# Mutations in a minibinder against an HNH domain-containing protein

The target is an HNH domain-containing protein from Acidobacteriota.

Target sequence: MPYKDAETQKAYLRAYDREYYKKNRERLLEKQKEKNKRYLEKVGAWLNELKKGLSCSRCSESHPATLQFHHRDPNEKEFSVSMFRRGKYSKERILAEIAKCEVICANCHAKEHWGYLYE

Starting binder sequence: QDDDDDEEMDKFMDKTLKEFYKELRKRAEAGGGISPAENQEILAAVAERFLKMLKEEEEKNSQ

Folding the sequences together gives this model.
């Protein structure tokens, strides 16, 4: 059998190192993913706390589960407020978007959308 | 770094919530209740107040 040389041994060790670092990268990405998830849960909780102090601007509905941030003027909309639960945004962007919104319940939002499309 | 951003965001969320509910209580005491339209205007006013404050801090830090 031919004897292994130093270059063949180096190639083997480099392949081993690449696989080791690939595993480490996957673990670190999972930790960052979990950290980001917890951050977004805090933002979601904050939005829910704001909604607890509000009620639908169109009817008597007040349960936070039904309430949605709705842009008063759709031409001023840059982001839906629900996107802040799913991605990181600056404090300025979050405040700017909330300032453009009123809160309405899901039923009133659906009725408005129907009126826009068919009436 | 990331920990500093999380702490700053926690303070921001706490401060905005406290101010929002402070204004709600203030108006409820003054007028014997808050209509749905009034609490929406309070939210917008608090958001705009904090937005102005953040812009002023940014300008101050850049001088």
């Amino acid at each position: 059998m031919p004897y292994k040389d130093a270059e063949t041994q180096k190639a083997y060790l480099r392949a081993y190192d690449r696989e080791y670092y690939k595993k480490n990268r996957e673990r670190l990405l999972e930790k960052q993913k979990e950290k980001n998830k917890r951050y977004l849960e805090k933002v979601g909780a904050w939005l829910n706390e704001l909604k607890k102090g509000l009620s639908c601007s169109r009817c008597s509905e007040s349960h936070p589960a039904t309430l949605q941030f709705h842009h008063r003027d759709p031409n001023e909309k840059e982001f839906s407020v629900s996107m802040f639960r799913r991605g990181k945004y600056s404090k300025e962007r979050i405040l700017a978007e909330i300032a453009k919104c009123e809160v309405i319940c899901a039923n009133c939002h659906a009725k408005e959308h129907w009126g826009y499309l068919y009436e | 770094q990331d920990d500093d951003d999380d702490e700053e965001m926690d303070k921001f969320m706490d401060k905005t919530l406290k101010e929002f509910y402070k204004e709600l209580r203030k108006r409820a005491e003054a007028g014997g209740g808050i209509s749905p339209a009034e609490n929406q205007e309070i939210l917008a006013a608090v958001a705009e107040r904090f937005l102005k404050m953040l812009k002023e801090e940014e300008e101050k830090n850049s001088q």

All structures and outcomes below are computed predictions, not laboratory measurements.

## Contacts along both binder helices

The first candidate is F12M/Q40N. Binder F12 lies against target W46, K91 and L95, while binder Q40 touches target E102 and hydrogen-bonds to the V103 backbone. The pair is predicted to strongly disfavor binding and is dropped. No reliable complex emerges, and the two effects cannot be separated.

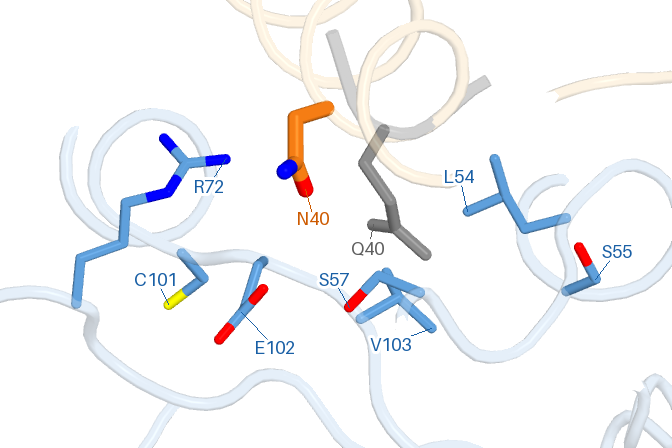
Q40N near target E102 and V103, with the old side chain gray, the new one orange and target residues blue. These views use one predicted model apiece and draw its polar contacts as dashes; the text goes by what most predictions agree on, which may be fewer bonds.

In T16L/N39I, the original threonine hydrogen-bonds to target W46, and the asparagine bonds to the target G53 backbone and touches L54. The binder is now predicted to bind more readily, and this becomes the parent sequence for further mutations. Binder L16 meets target W46 and L95, and binder I39 retains target L54, suggesting that the two hydrogen bonds are dispensable here.

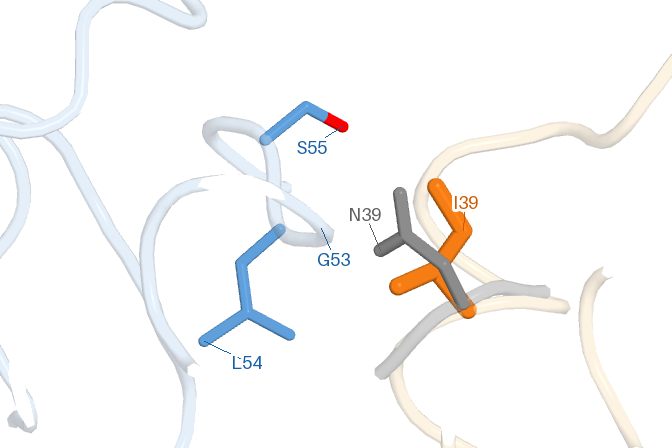
N39I beside target G53, L54 and S55.

F12E/A47I replaces a ring resting on target K91 and L95 and a methyl group against target I98 and A99. Predicted affinity hardly moves, so the parent stays. Binder E12 has no stable partner, while I47 touches target L95 and I98. Binder M13 picks up target K91 and L95, possibly compensating for the missing ring.

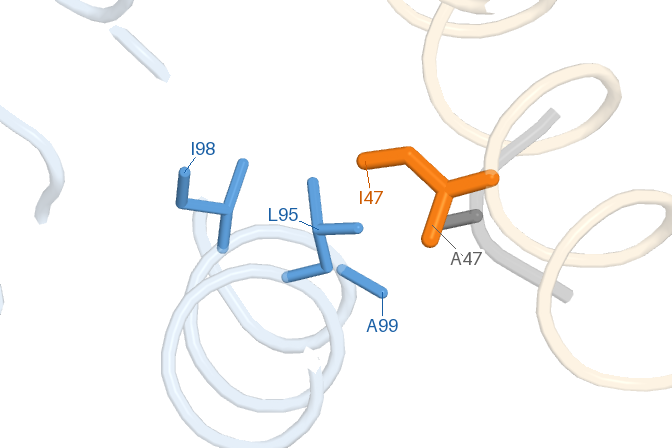
A47I with target L95, I98 and A99.

L54I alters a binder leucine that contacts target K91, E92 and L95. The variant is predicted to bind about as well as the parent sequence, which is retained. Isoleucine keeps only target K91, so the other contacts may contribute little.

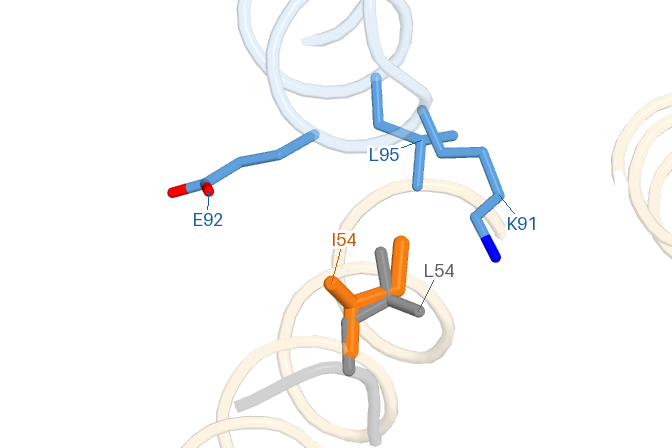
Binder L54I with target K91, E92 and L95.

Next comes Q40L/A47F. Binder Q40 hydrogen-bonds to the target backbone at C101 and V103, and binder A47 sits against target I98 and A99. The predicted outcome is a steep decline, with no dependable pose, and the pair is discarded. Leucine cannot form side-chain hydrogen bonds, and phenylalanine may be too bulky; either could be responsible.

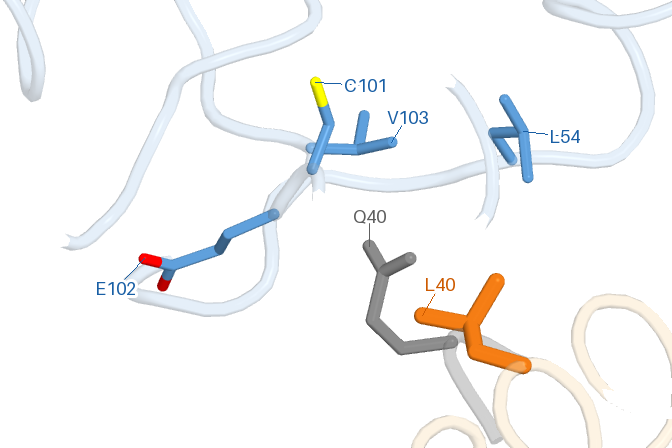
Q40L overlaid on the parent pose, near target C101, E102 and V103.

D2Y/P36Y changes two peripheral binder residues: D2 grazes target Q32 and K35, and P36 grazes target S55, C56 and S57. Computed affinity falls far below that of the parent, which stands. The complex becomes uncertain, a result that such light contacts do not explain.

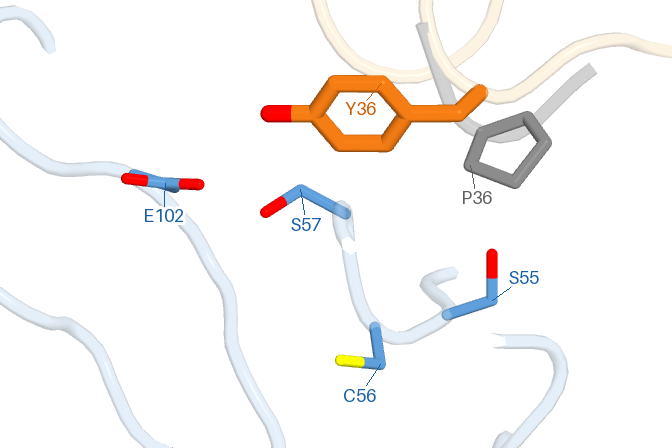
P36Y near target S55, C56 and S57.

L16T/Q40N restores threonine where leucine touches target W46 and L95, and shortens the glutamine bonded to target C101 and V103. The pair is predicted to favor binding and enters the parent sequence. Binder T16 regains its hydrogen bond to target W46, binder N40 bonds to the target backbone at S55 and V103, and binder L43 gains target F69. The shorter amide may suit the gap between loop and strand, although neither mutation is tested alone.

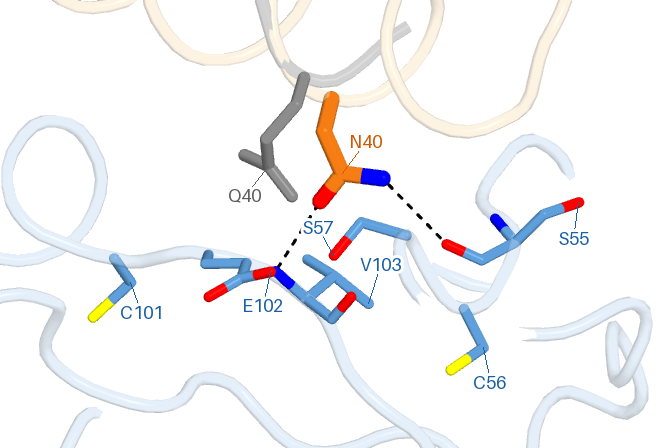
Q40N among target S55, E102 and V103.

## The nonpolar center

L17K/L43R replaces one leucine lying on target W46, E49 and L50 and another on target L54, F69 and I98. The binder is expected to bind far less readily, and both leucines stay. It cannot be placed reliably, probably because burying charges against this largely nonpolar surface is costly.

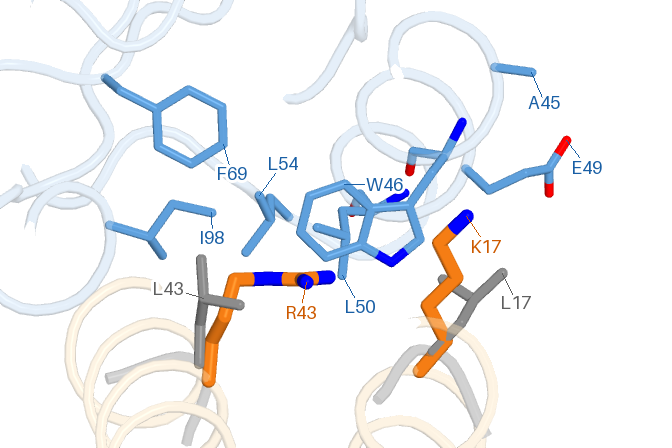
L17K/L43R overlaid on the parent pose, with target W46, L50, F69 and I98.

In M9T/F20V, the methionine starts against target Y39 and K91, and the phenylalanine covers target L50, G53 and L54. Modelled affinity moves sharply downward, and the pair is set aside. No clear arrangement is found; the shorter, β-branched residues may both reach less surface and weaken the helix.

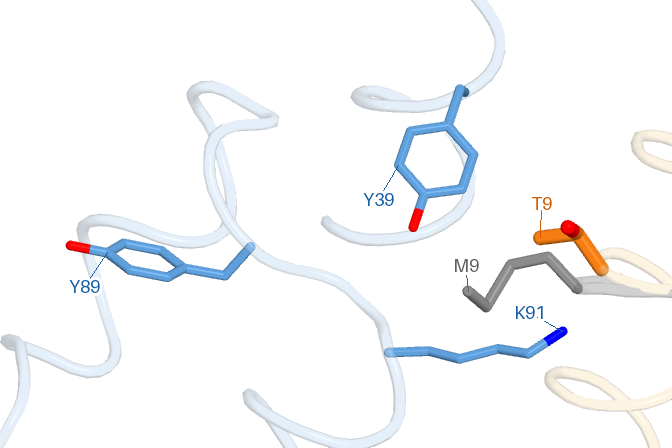
M9T near target Y39, Y89 and K91.

A47N/L51Y changes an alanine touching target A99 and a leucine touching target E92, L95 and A96. Next to the parent sequence, the candidate is predicted to bind much worse and is not kept. Its pose is unresolved, but larger, more polar groups may fit poorly against this target helix.

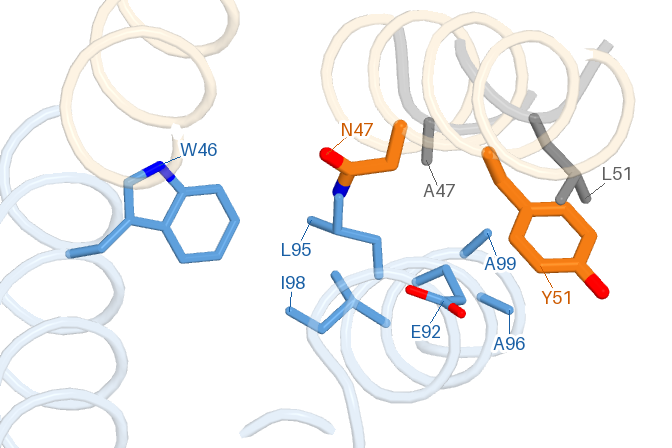
A47N/L51Y facing target E92, L95, A96 and A99.

The next change is M9P/F50H, where binder M9 contacts target Y39 and K91 and binder F50 contacts target L95. The computed outcome is a large decline, leaving the parent in place. No trustworthy complex results. Proline may disrupt the first helix, and histidine may be too polar a partner for leucine.

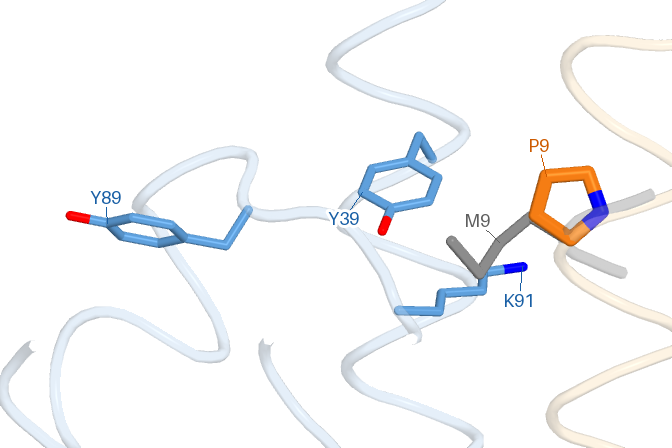
M9P near target Y39, Y89 and K91.

## Around target G53 and A99

In D3Y/Y21K, the aspartate initially forms a salt bridge with target K35, and the tyrosine hydrogen-bonds to the target backbone at E49 and G53. Predicted affinity declines from the parent, which is kept. Binder Y3 only brushes target K88 and Y89, while binder K21 pairs with target E49. The new salt bridge apparently does not make up for the lost interactions.

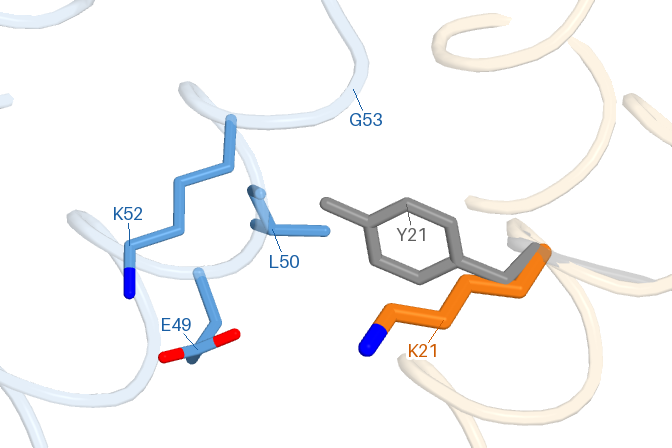
Y21K beside target E49, K52 and G53.

Y21D/P36F replaces the same tyrosine and a proline that skims target S55, C56, S57 and C59. These mutations are predicted to heavily disfavor binding and are not adopted. The binder has no settled placement. Aspartate may be too short to reach the backbone and may repel target E49, though phenylalanine could also contribute.

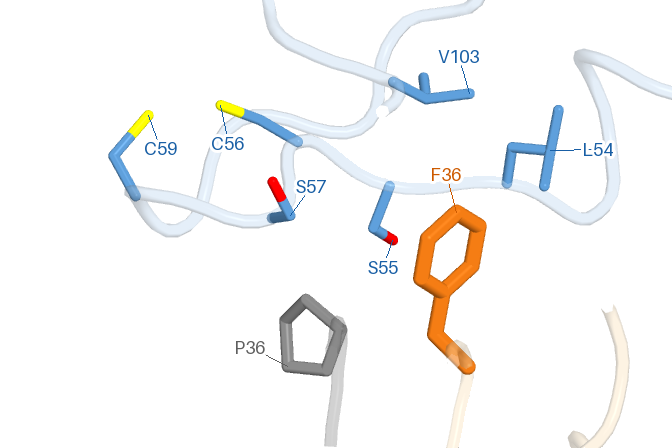
P36F overlaid on the parent pose, near target S55, C56, S57 and C59.

E48L changes a single binder glutamate that rests on target A99. The binder is now expected to bind much less readily, so glutamate stays. No reliable pose remains. The lone contact does not explain so large an effect, although a partly exposed position might prefer a polar residue.

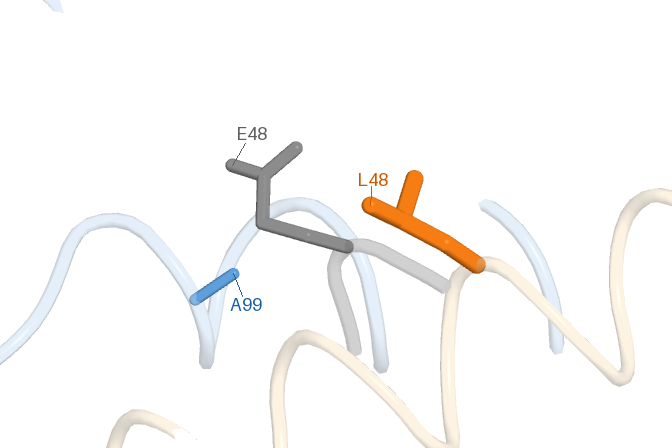
E48L beside target A99.

I39K replaces the binder isoleucine lying against target L54. Under this mutation, predicted affinity moves upward, and the candidate becomes the parent sequence. Lysine also touches target L54, so the contacts do not account for the gain. Its aliphatic stem may preserve packing while its charged tip faces water.

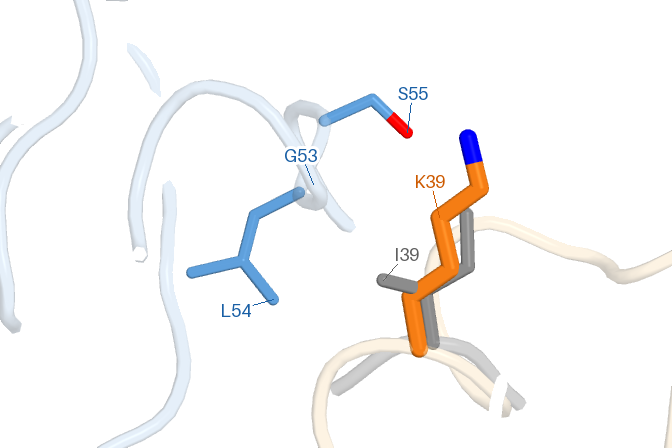
I39K beside target G53, L54 and S55.

## The second helix and the N-terminal region

In L43E/A47P, the leucine sits among target L50, L54, F69 and I98, and the alanine meets target A99. The variant is predicted to bind far worse than the parent and is dropped. Its placement is uncertain; a buried carboxylate and a proline within the helix are both plausible causes.

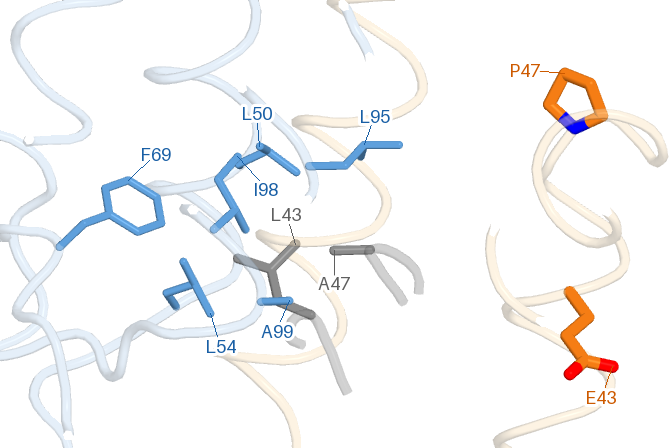
L43E/A47P overlaid on the parent pose, with target L50, F69, I98 and A99.

D2G/D6E alters binder D2, which lightly touches target K35, and binder D6, which forms a salt bridge with target K88. The predicted outcome is essentially no change, and the parent remains. Binder G2 has no lasting contact, and binder E6 pairs with target K42, apparently trading one salt bridge for a comparable one.

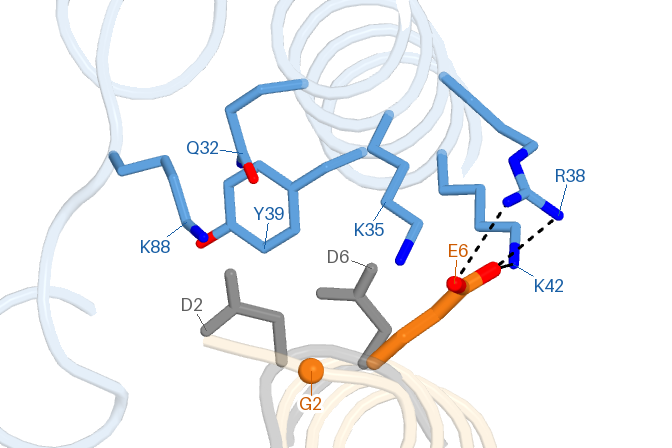
D2G/D6E with target K35, K42 and K88.

L51I changes the binder leucine against target E92, L95 and A96. Computed affinity shows no real departure from the parent, so leucine is retained. Isoleucine touches the same residues, suggesting that a similarly sized aliphatic group suffices.

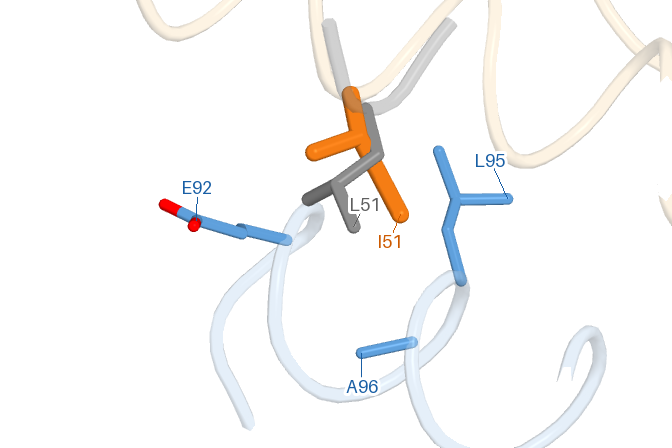
L51I facing target E92, L95 and A96.

In F12K/E41A, the phenylalanine lies on target K91 and L95, while the glutamate has no consistent target partner. The pair is predicted to strongly disfavor binding and is discarded. Neither new residue holds a contact, and binder D3 and D6 lose their salt bridges to target K35 and K88. Since glutamate at position 12 is tolerated alongside A47I, repulsion from target K91 may matter more than loss of the ring, though E41A cannot be excluded.

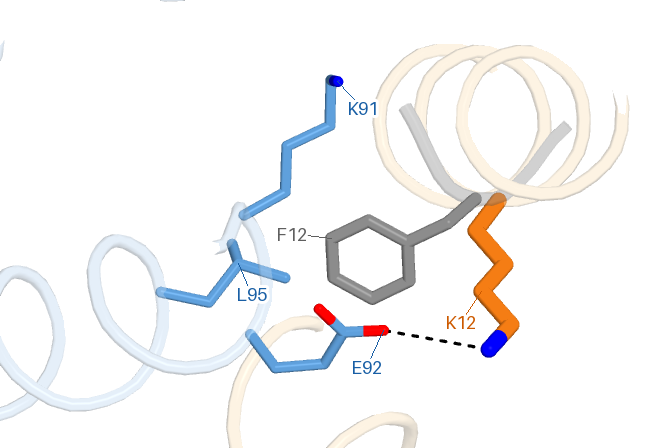
F12K near target K91, E92 and L95.

## The interface as a whole

The best design is the I39K candidate. It differs from the start by N39K/Q40N, is predicted to bind far better, and has a confidently modelled interface.

Final binder sequence: QDDDDDEEMDKFMDKTLKEFYKELRKRAEAGGGISPAEKNEILAAVAERFLKMLKEEEEKNSQ

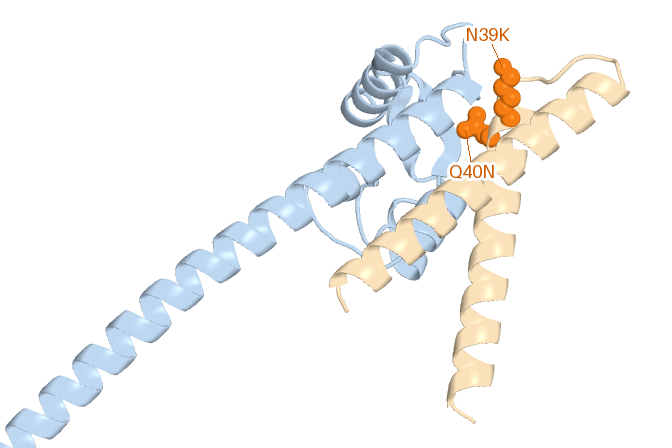
The final complex, with the target pale blue, the binder pale orange and the side chains that differ from the start as orange spheres.

The predictions favor a nonpolar face spanning both binder helices. Binder M9, M13, L17 and F20 cover the target surface from Y39 to L54, binder L43 sits among target L50, L54, F69 and I98, and binder F50 and L51 meet target L95. Isoleucine is tolerated at binder positions 51 and 54, and at 47 alongside F12E.

Around this face, they favor lysine at binder position 39, glutamate over leucine at 48, and asparagine at 40 together with threonine at 16, which hydrogen-bond to the target backbone and target W46, respectively. The favored design also keeps binder Y21 for backbone hydrogen bonds, and acidic binder residues opposite target K35, K42 and K88.

The predictions argue against charges at binder positions 17 and 43, shorter side chains at 9, 20 and 21, lysine at 12, aromatic rings at 36 and 47, larger polar groups at 47 and 51, and proline at helical positions 9 and 47. These cautions come from paired mutations, so each individual assignment remains an inference.